# Fitting a nanobody to the loops of YcfH

On the putative deoxyribonuclease YcfH, one loop-rich patch mixes aromatic rings, charged side chains and exposed backbone. A binder has to cover the greasy parts without stranding polar groups away from water. Here, nanobody mutants were compared one at a time with the running best. All structures and outcomes were computed, not measured in the lab.

Target: MLIDSHCHLDFEALAADIEGVMARAAAAGVTGMVTISTWVDKFSTYADIAERFPNVWCSVGTHPHNADQELHIQTEDLVRLSAHPRCIAIGEAGLDYFYDNAPREAQEIGLRRHIAAARITRLPLVIHSRQADDDMAAILEEETGQGAFPFVLHCFTAGMDLAQRALALGGYISFSGIITFKNAKEIQDVAAMVPADRYLVETDAPYLAPIPHRGQSNEPSFVRHTAEKVAEIRGVTLEQVGRESTANFGRLFAKSGVK

Starting nanobody: EVQLVESGGGVVQPGGSLRLSCAASGFRLVVHNNYWYRQAAGIERELIASIDREGRKKYVDSVKGRFTISRDNSENTMYLQMNSLRAEDTGLYYCASRLDYDDPDDPDGNYWGQGTLVTVSS

Residues are numbered sequentially along each chain, with no antibody scheme.

## CDR1 and CDR3 against the target's loops

The first mutant changed binder Phe27 to Pro, Lys58 to Arg, Leu99 to Glu and Asp100 to Leu. Phe27 and Leu99 had rested on target Gly215, Leu99 also on Arg214, while the other two only grazed the target. Predicted affinity fell sharply, and no reliable pose emerged. Proline may have distorted CDR1, or glutamate spoiled a nonpolar contact.

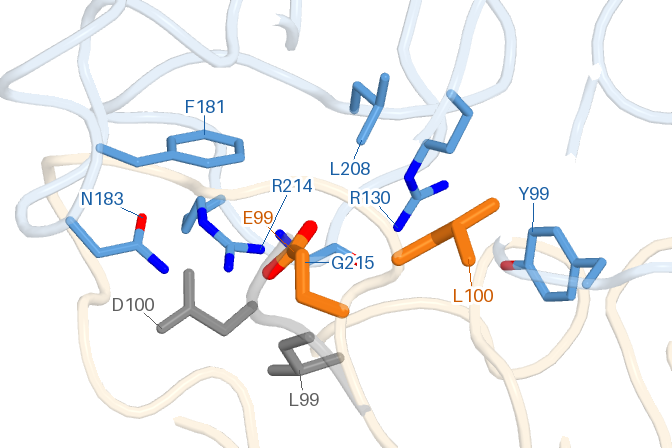
Binder Asp100 to Leu and Leu99 to Glu on the earlier pose, with old side chains gray, new ones orange, and target residues including Arg130 and Arg214 blue. Dashes in these pictures mark polar contacts in a single prediction; only those that persist from model to model count as bonds in the text.

Binder Val31, nestled against target Pro206, Tyr207 and Ser217, was changed alone to Gln. The modelled complex appeared far less stable than the running best and had no convincing arrangement. A longer, polar side chain probably suited this largely nonpolar spot poorly.

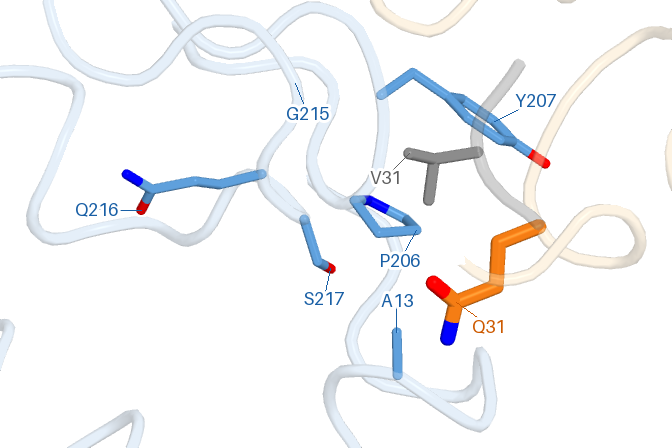
Binder Val31 to Gln beside target Pro206, Tyr207 and Ser217.

Next came binder Phe27 to Arg, Val31 to Ile, Arg53 to Gly and Tyr101 to Phe. Arg53 had leaned on target Tyr207, and Tyr101 on target Thr157, Ile178 and Phe181. The set left the predicted interaction about as strong and was not kept. In a different pose, Ile31 retained valine's partners, while Phe101 lay against target Tyr207 and Leu208. Conserving a branched side chain and a ring may have helped.

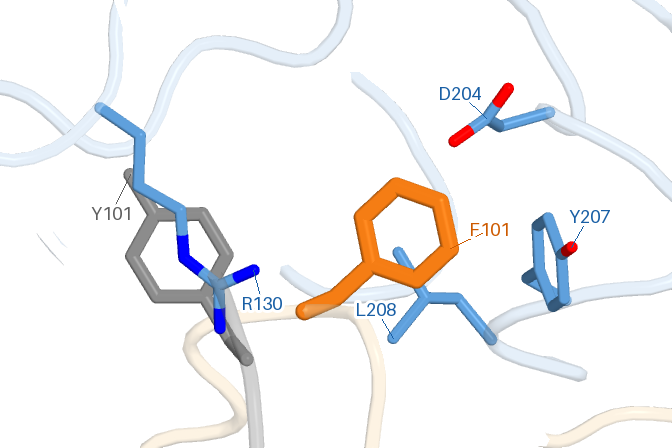
Binder Tyr101 to Phe near target Arg130, Tyr207 and Leu208, overlaid in the new pose.

Another mutant combined binder Arg53 to Tyr, Tyr101 to Gly, Asp102 to Val and Asp108 to Glu. Unlike the first two residues, neither aspartate had held a steady contact. This made for a much worse predicted binder with no dependable pose, plausibly through losing the Tyr101 ring.

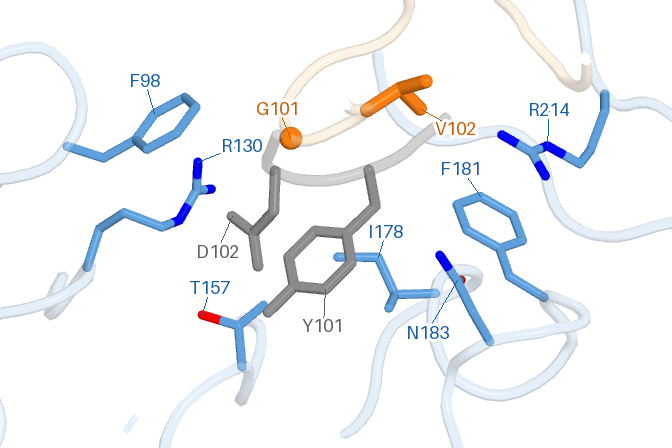
Binder Tyr101 to Gly and Asp102 to Val near target Ile178, Phe181 and Arg214.

Binder Asn33, hydrogen-bonded to target Tyr99, became Phe. Predicted affinity stayed level, so Asn remained. The new ring lay against the same tyrosine, perhaps making up in packing for the lost bond.

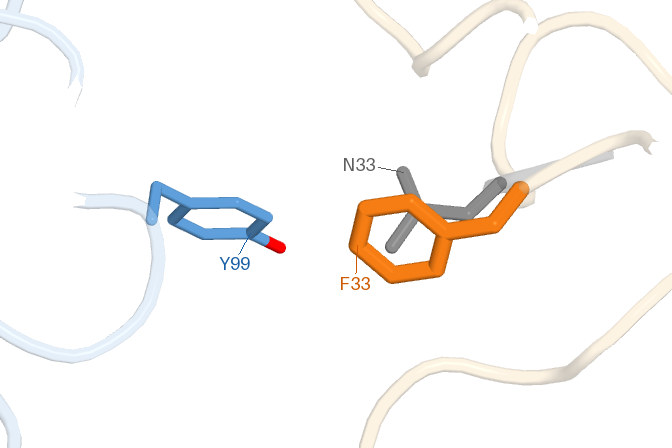
Binder Asn33 to Phe beside target Tyr99.

Binder Asp102, which had no steady partner, was then changed to Thr. With this change, the modelled complex appeared more stable, and it became the running best. Thr102 hydrogen-bonded to target Arg214, binder Asp103 gained a hydrogen bond to target Asn183, and binder Asp106 formed a salt bridge with target Lys182. Removing a charge from this acidic loop may have let it settle against the target.

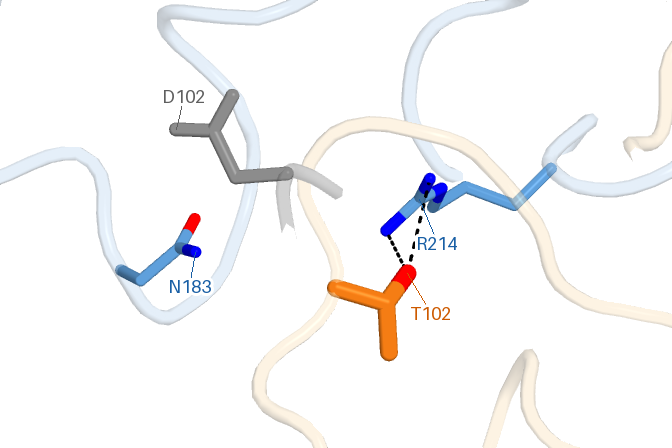
Binder Asp102 to Thr near target Asn183 and Arg214, overlaid in the new pose.

## CDR2 and its neighboring loops

The next changes were binder Asn33 to Met, Arg53 to Val, Glu54 to Thr and Asp108 to Trp. Asn33 had bonded to target Tyr99, Arg53 and Glu54 had sat by target Tyr207, and Asp108 by now paired with target Lys182. Together they greatly weakened the predicted interaction, leaving the pose uncertain. Lost polar pairings could have contributed.

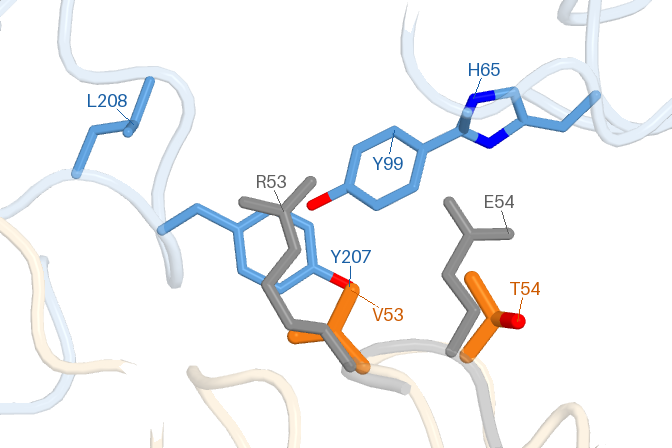
Binder Arg53 to Val and Glu54 to Thr on the earlier pose, near target His65 and Tyr207.

Binder Arg53 to Ile, Tyr101 to Gly, Asp103 to Ala and Asp108 to Gly followed. Tyr101's contacts had grown to include target Arg130, Asn183 and Leu208, and the aspartates had held target Asn183 and Lys182. The result was a worse predicted binder. The pose shifted, and binder Asp100 lost a salt bridge to target Arg130. Ile53 found packing on target Phe11, Pro206 and Tyr207, apparently too little to offset the stripped CDR3.

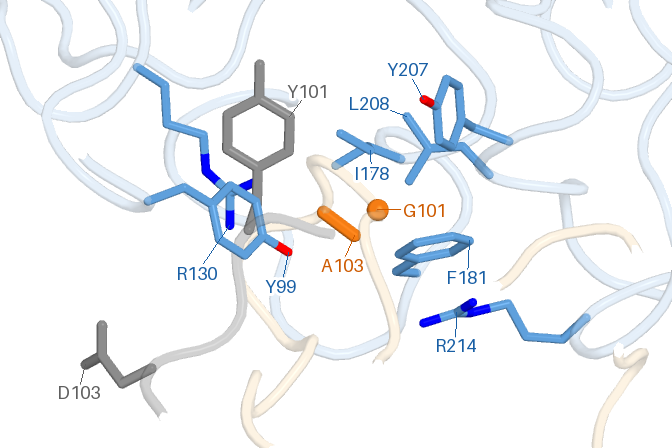
Binder Tyr101 to Gly and Asp103 to Ala near target Tyr99 and Phe181, overlaid in the new pose.

Another mutant changed binder Glu54 to Asn, Leu99 to Ile, Asp100 to Asn and Tyr101 to Glu. Both Asp100 and Tyr101 had engaged target Arg130. Predicted affinity dropped steeply, with no trustworthy pose. Glutamate was probably a poor substitute for a ring among nonpolar neighbors, and asparagine cannot form a salt bridge.

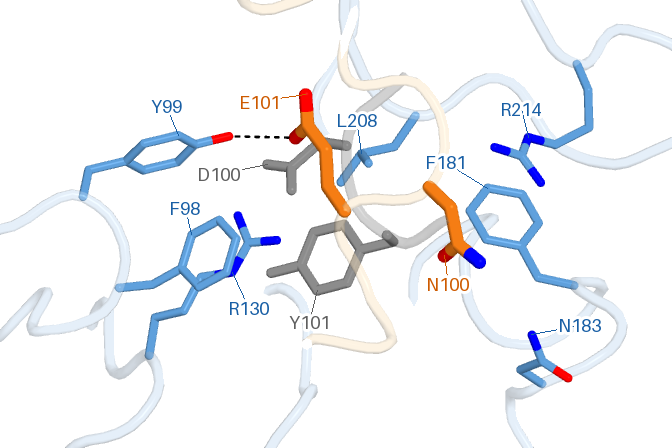
Binder Tyr101 to Glu and Asp100 to Asn near target Tyr99, Arg130 and Phe181.

Binder Asn33 to Asp, Arg56 to Phe and Asp103 to Pro replaced residues hydrogen-bonded to target Tyr99, Asn66 and Asn183, respectively. Carrying these, the computed complex appeared more stable, and it became the running best. Asp33 kept its bond, Phe56 covered target His65 and Asn101, and Pro103 had no steady partner. Binder Asp52 and Lys58 also gained hydrogen bonds. The added contacts or a proline-stiffened CDR3 could explain the gain.

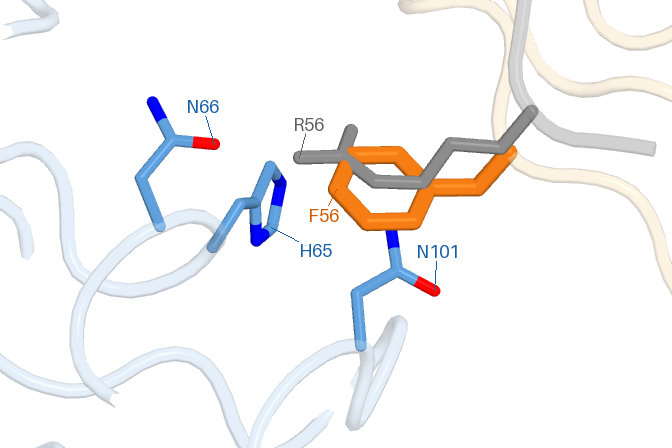
Binder Arg56 to Phe beside target His65, Asn66 and Asn101.

Then came binder Asp52 to Arg, Arg53 to Tyr, Glu54 to Phe and Tyr101 to Pro. Asp52 had touched target Tyr99 and Asn101, its two neighbors target Tyr207, and Tyr101 its usual pocket. These changes severely weakened the predicted interaction. The new rings found contacts, but Pro101 missed target Thr157 and Asn183, and binder Asp100 lost its salt bridge. The CDR3 losses may have dominated.

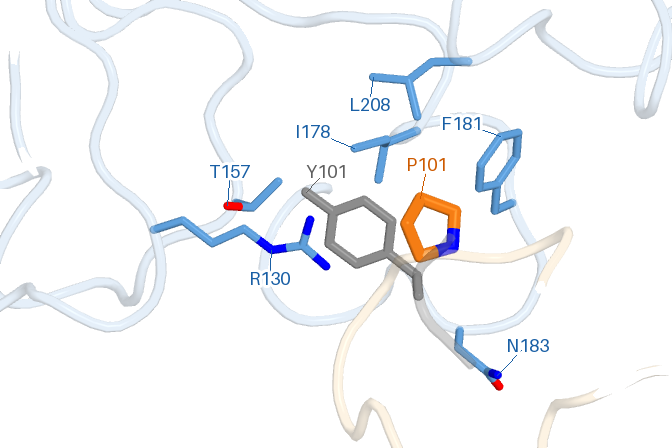
Binder Tyr101 to Pro among target Arg130, Ile178, Phe181 and Leu208.

Binder Arg28 to Thr, Glu54 to Asp and Phe56 to Tyr altered residues touching target Gly215, Tyr207 and His65, respectively. They made for an essentially unchanged binder in the prediction and were dropped. Each new side chain added hydrogen bonding, but binder Gly26, Leu99 and Asp100 lost contacts, perhaps cancelling the benefit.

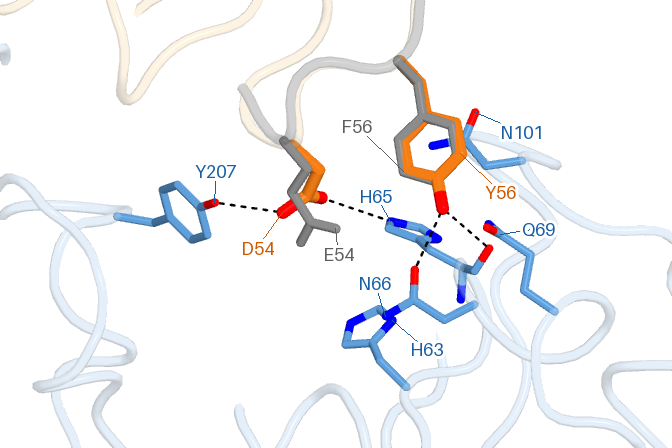
Binder Phe56 to Tyr and Glu54 to Asp near target His65, Asn66 and Tyr207.

## Around target Tyr207 and Arg130

The next mutant changed binder Val30 to Phe and His32 to Phe, while returning Asp33 to Asn and Phe56 to Arg. Val30 had only brushed target Tyr207, and His32 had rested on target Gly215. Predicted affinity rose, and all four changes were carried forward. Phe30 spread across target Ala13, Pro206, Tyr207 and Ser217, Phe32 stayed on the glycine, and Arg56 regained its bond to target Asn66. Filling space at position 30 is an appealing explanation, though no mutant isolated it.

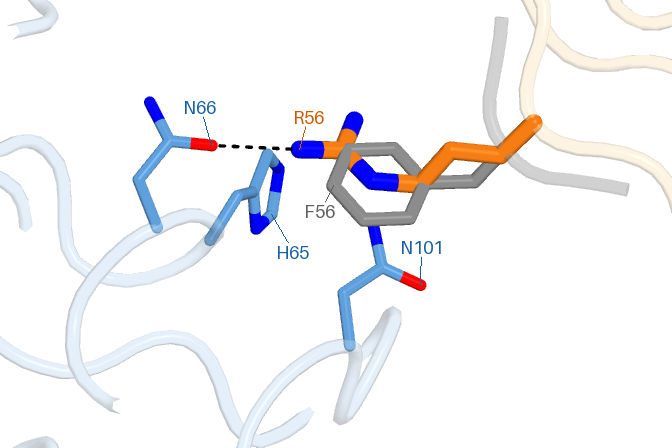
Binder Phe56 to Arg beside target His65, Asn66 and Asn101.

Binder Phe27 to Gln, Phe32 to His, Asp100 to Phe and Tyr101 to Asp came next. The first pair had sat by target Gly215, and the second had gripped target Arg130. The modelled complex appeared far less stable than the running best. In a shifted pose, Asp101 took over the salt bridge but lay near target Asp204. Repulsion and lost ring packing likely both hurt.

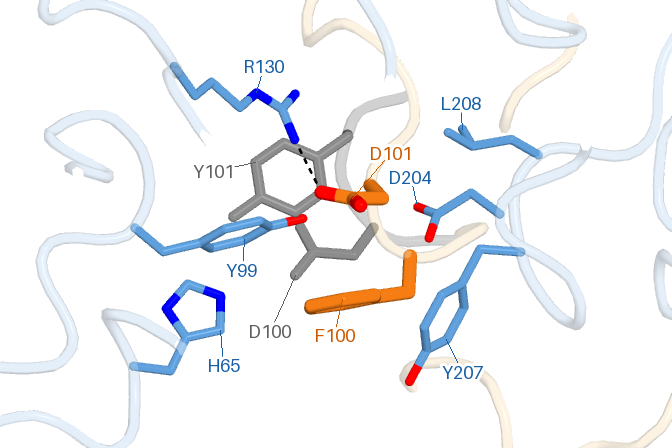
Binder Tyr101 to Asp and Asp100 to Phe near target Arg130, Asp204 and Tyr207, overlaid in the new pose.

Another mutant combined binder Arg56 to Asn, Leu99 to Ala, Asp100 to Gly and Tyr101 to Leu. The old residues' partners had included target Asn66, Arg214, Tyr99 and Arg130, respectively. This greatly weakened the predicted interaction, and no reliable pose remained. The smaller side chains probably gave up too much packing and polar bonding at once.

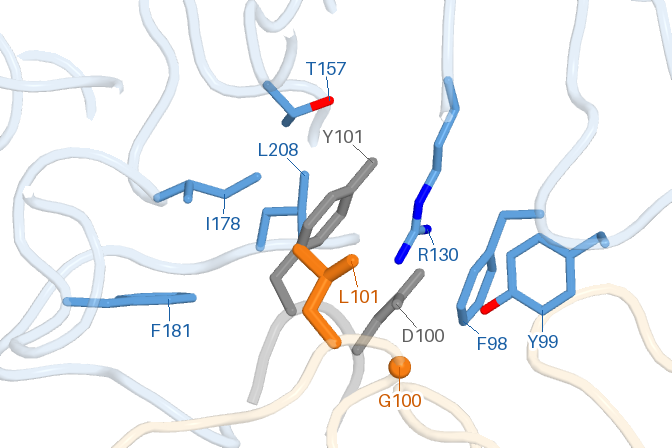
Binder Tyr101 to Leu and Asp100 to Gly on the earlier pose, near target Tyr99, Arg130 and Phe181.

## The whole interface

The best design carried Val30 to Phe, His32 to Phe, Asp102 to Thr and Asp103 to Pro, and was predicted to bind far better than the start.

Its sequence: EVQLVESGGGVVQPGGSLRLSCAASGFRLFVFNNYWYRQAAGIERELIASIDREGRKKYVDSVKGRFTISRDNSENTMYLQMNSLRAEDTGLYYCASRLDYTPPDDPDGNYWGQGTLVTVSS

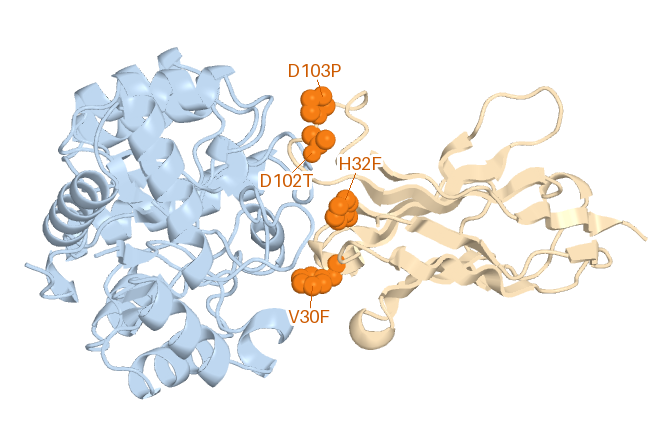
The final complex, with the target pale blue, the binder pale orange and side chains that differ from the start as orange spheres.

In CDR1, the predictions favored nonpolar cover for the target surface around Pro206, Tyr207 and Gly215: rings at binder positions 30 and 32, which arrived together, and a branched hydrophobic residue at 31. Positions 33 and 56 accepted either polar or aromatic side chains.

In CDR3, they favored a small, neutral hydrogen-bonding residue, Thr102, facing target Arg214. They also favored Asp100 paired with target Arg130, and an aromatic residue at 101, where tyrosine reached target Ile178, Phe181 and Leu208. Every mutant lacking that aspartate or that ring fared worse, although each carried other changes too. On this evidence, the things to avoid are glutamine at 31, losing the charge at 100, and a nonaromatic residue at 101.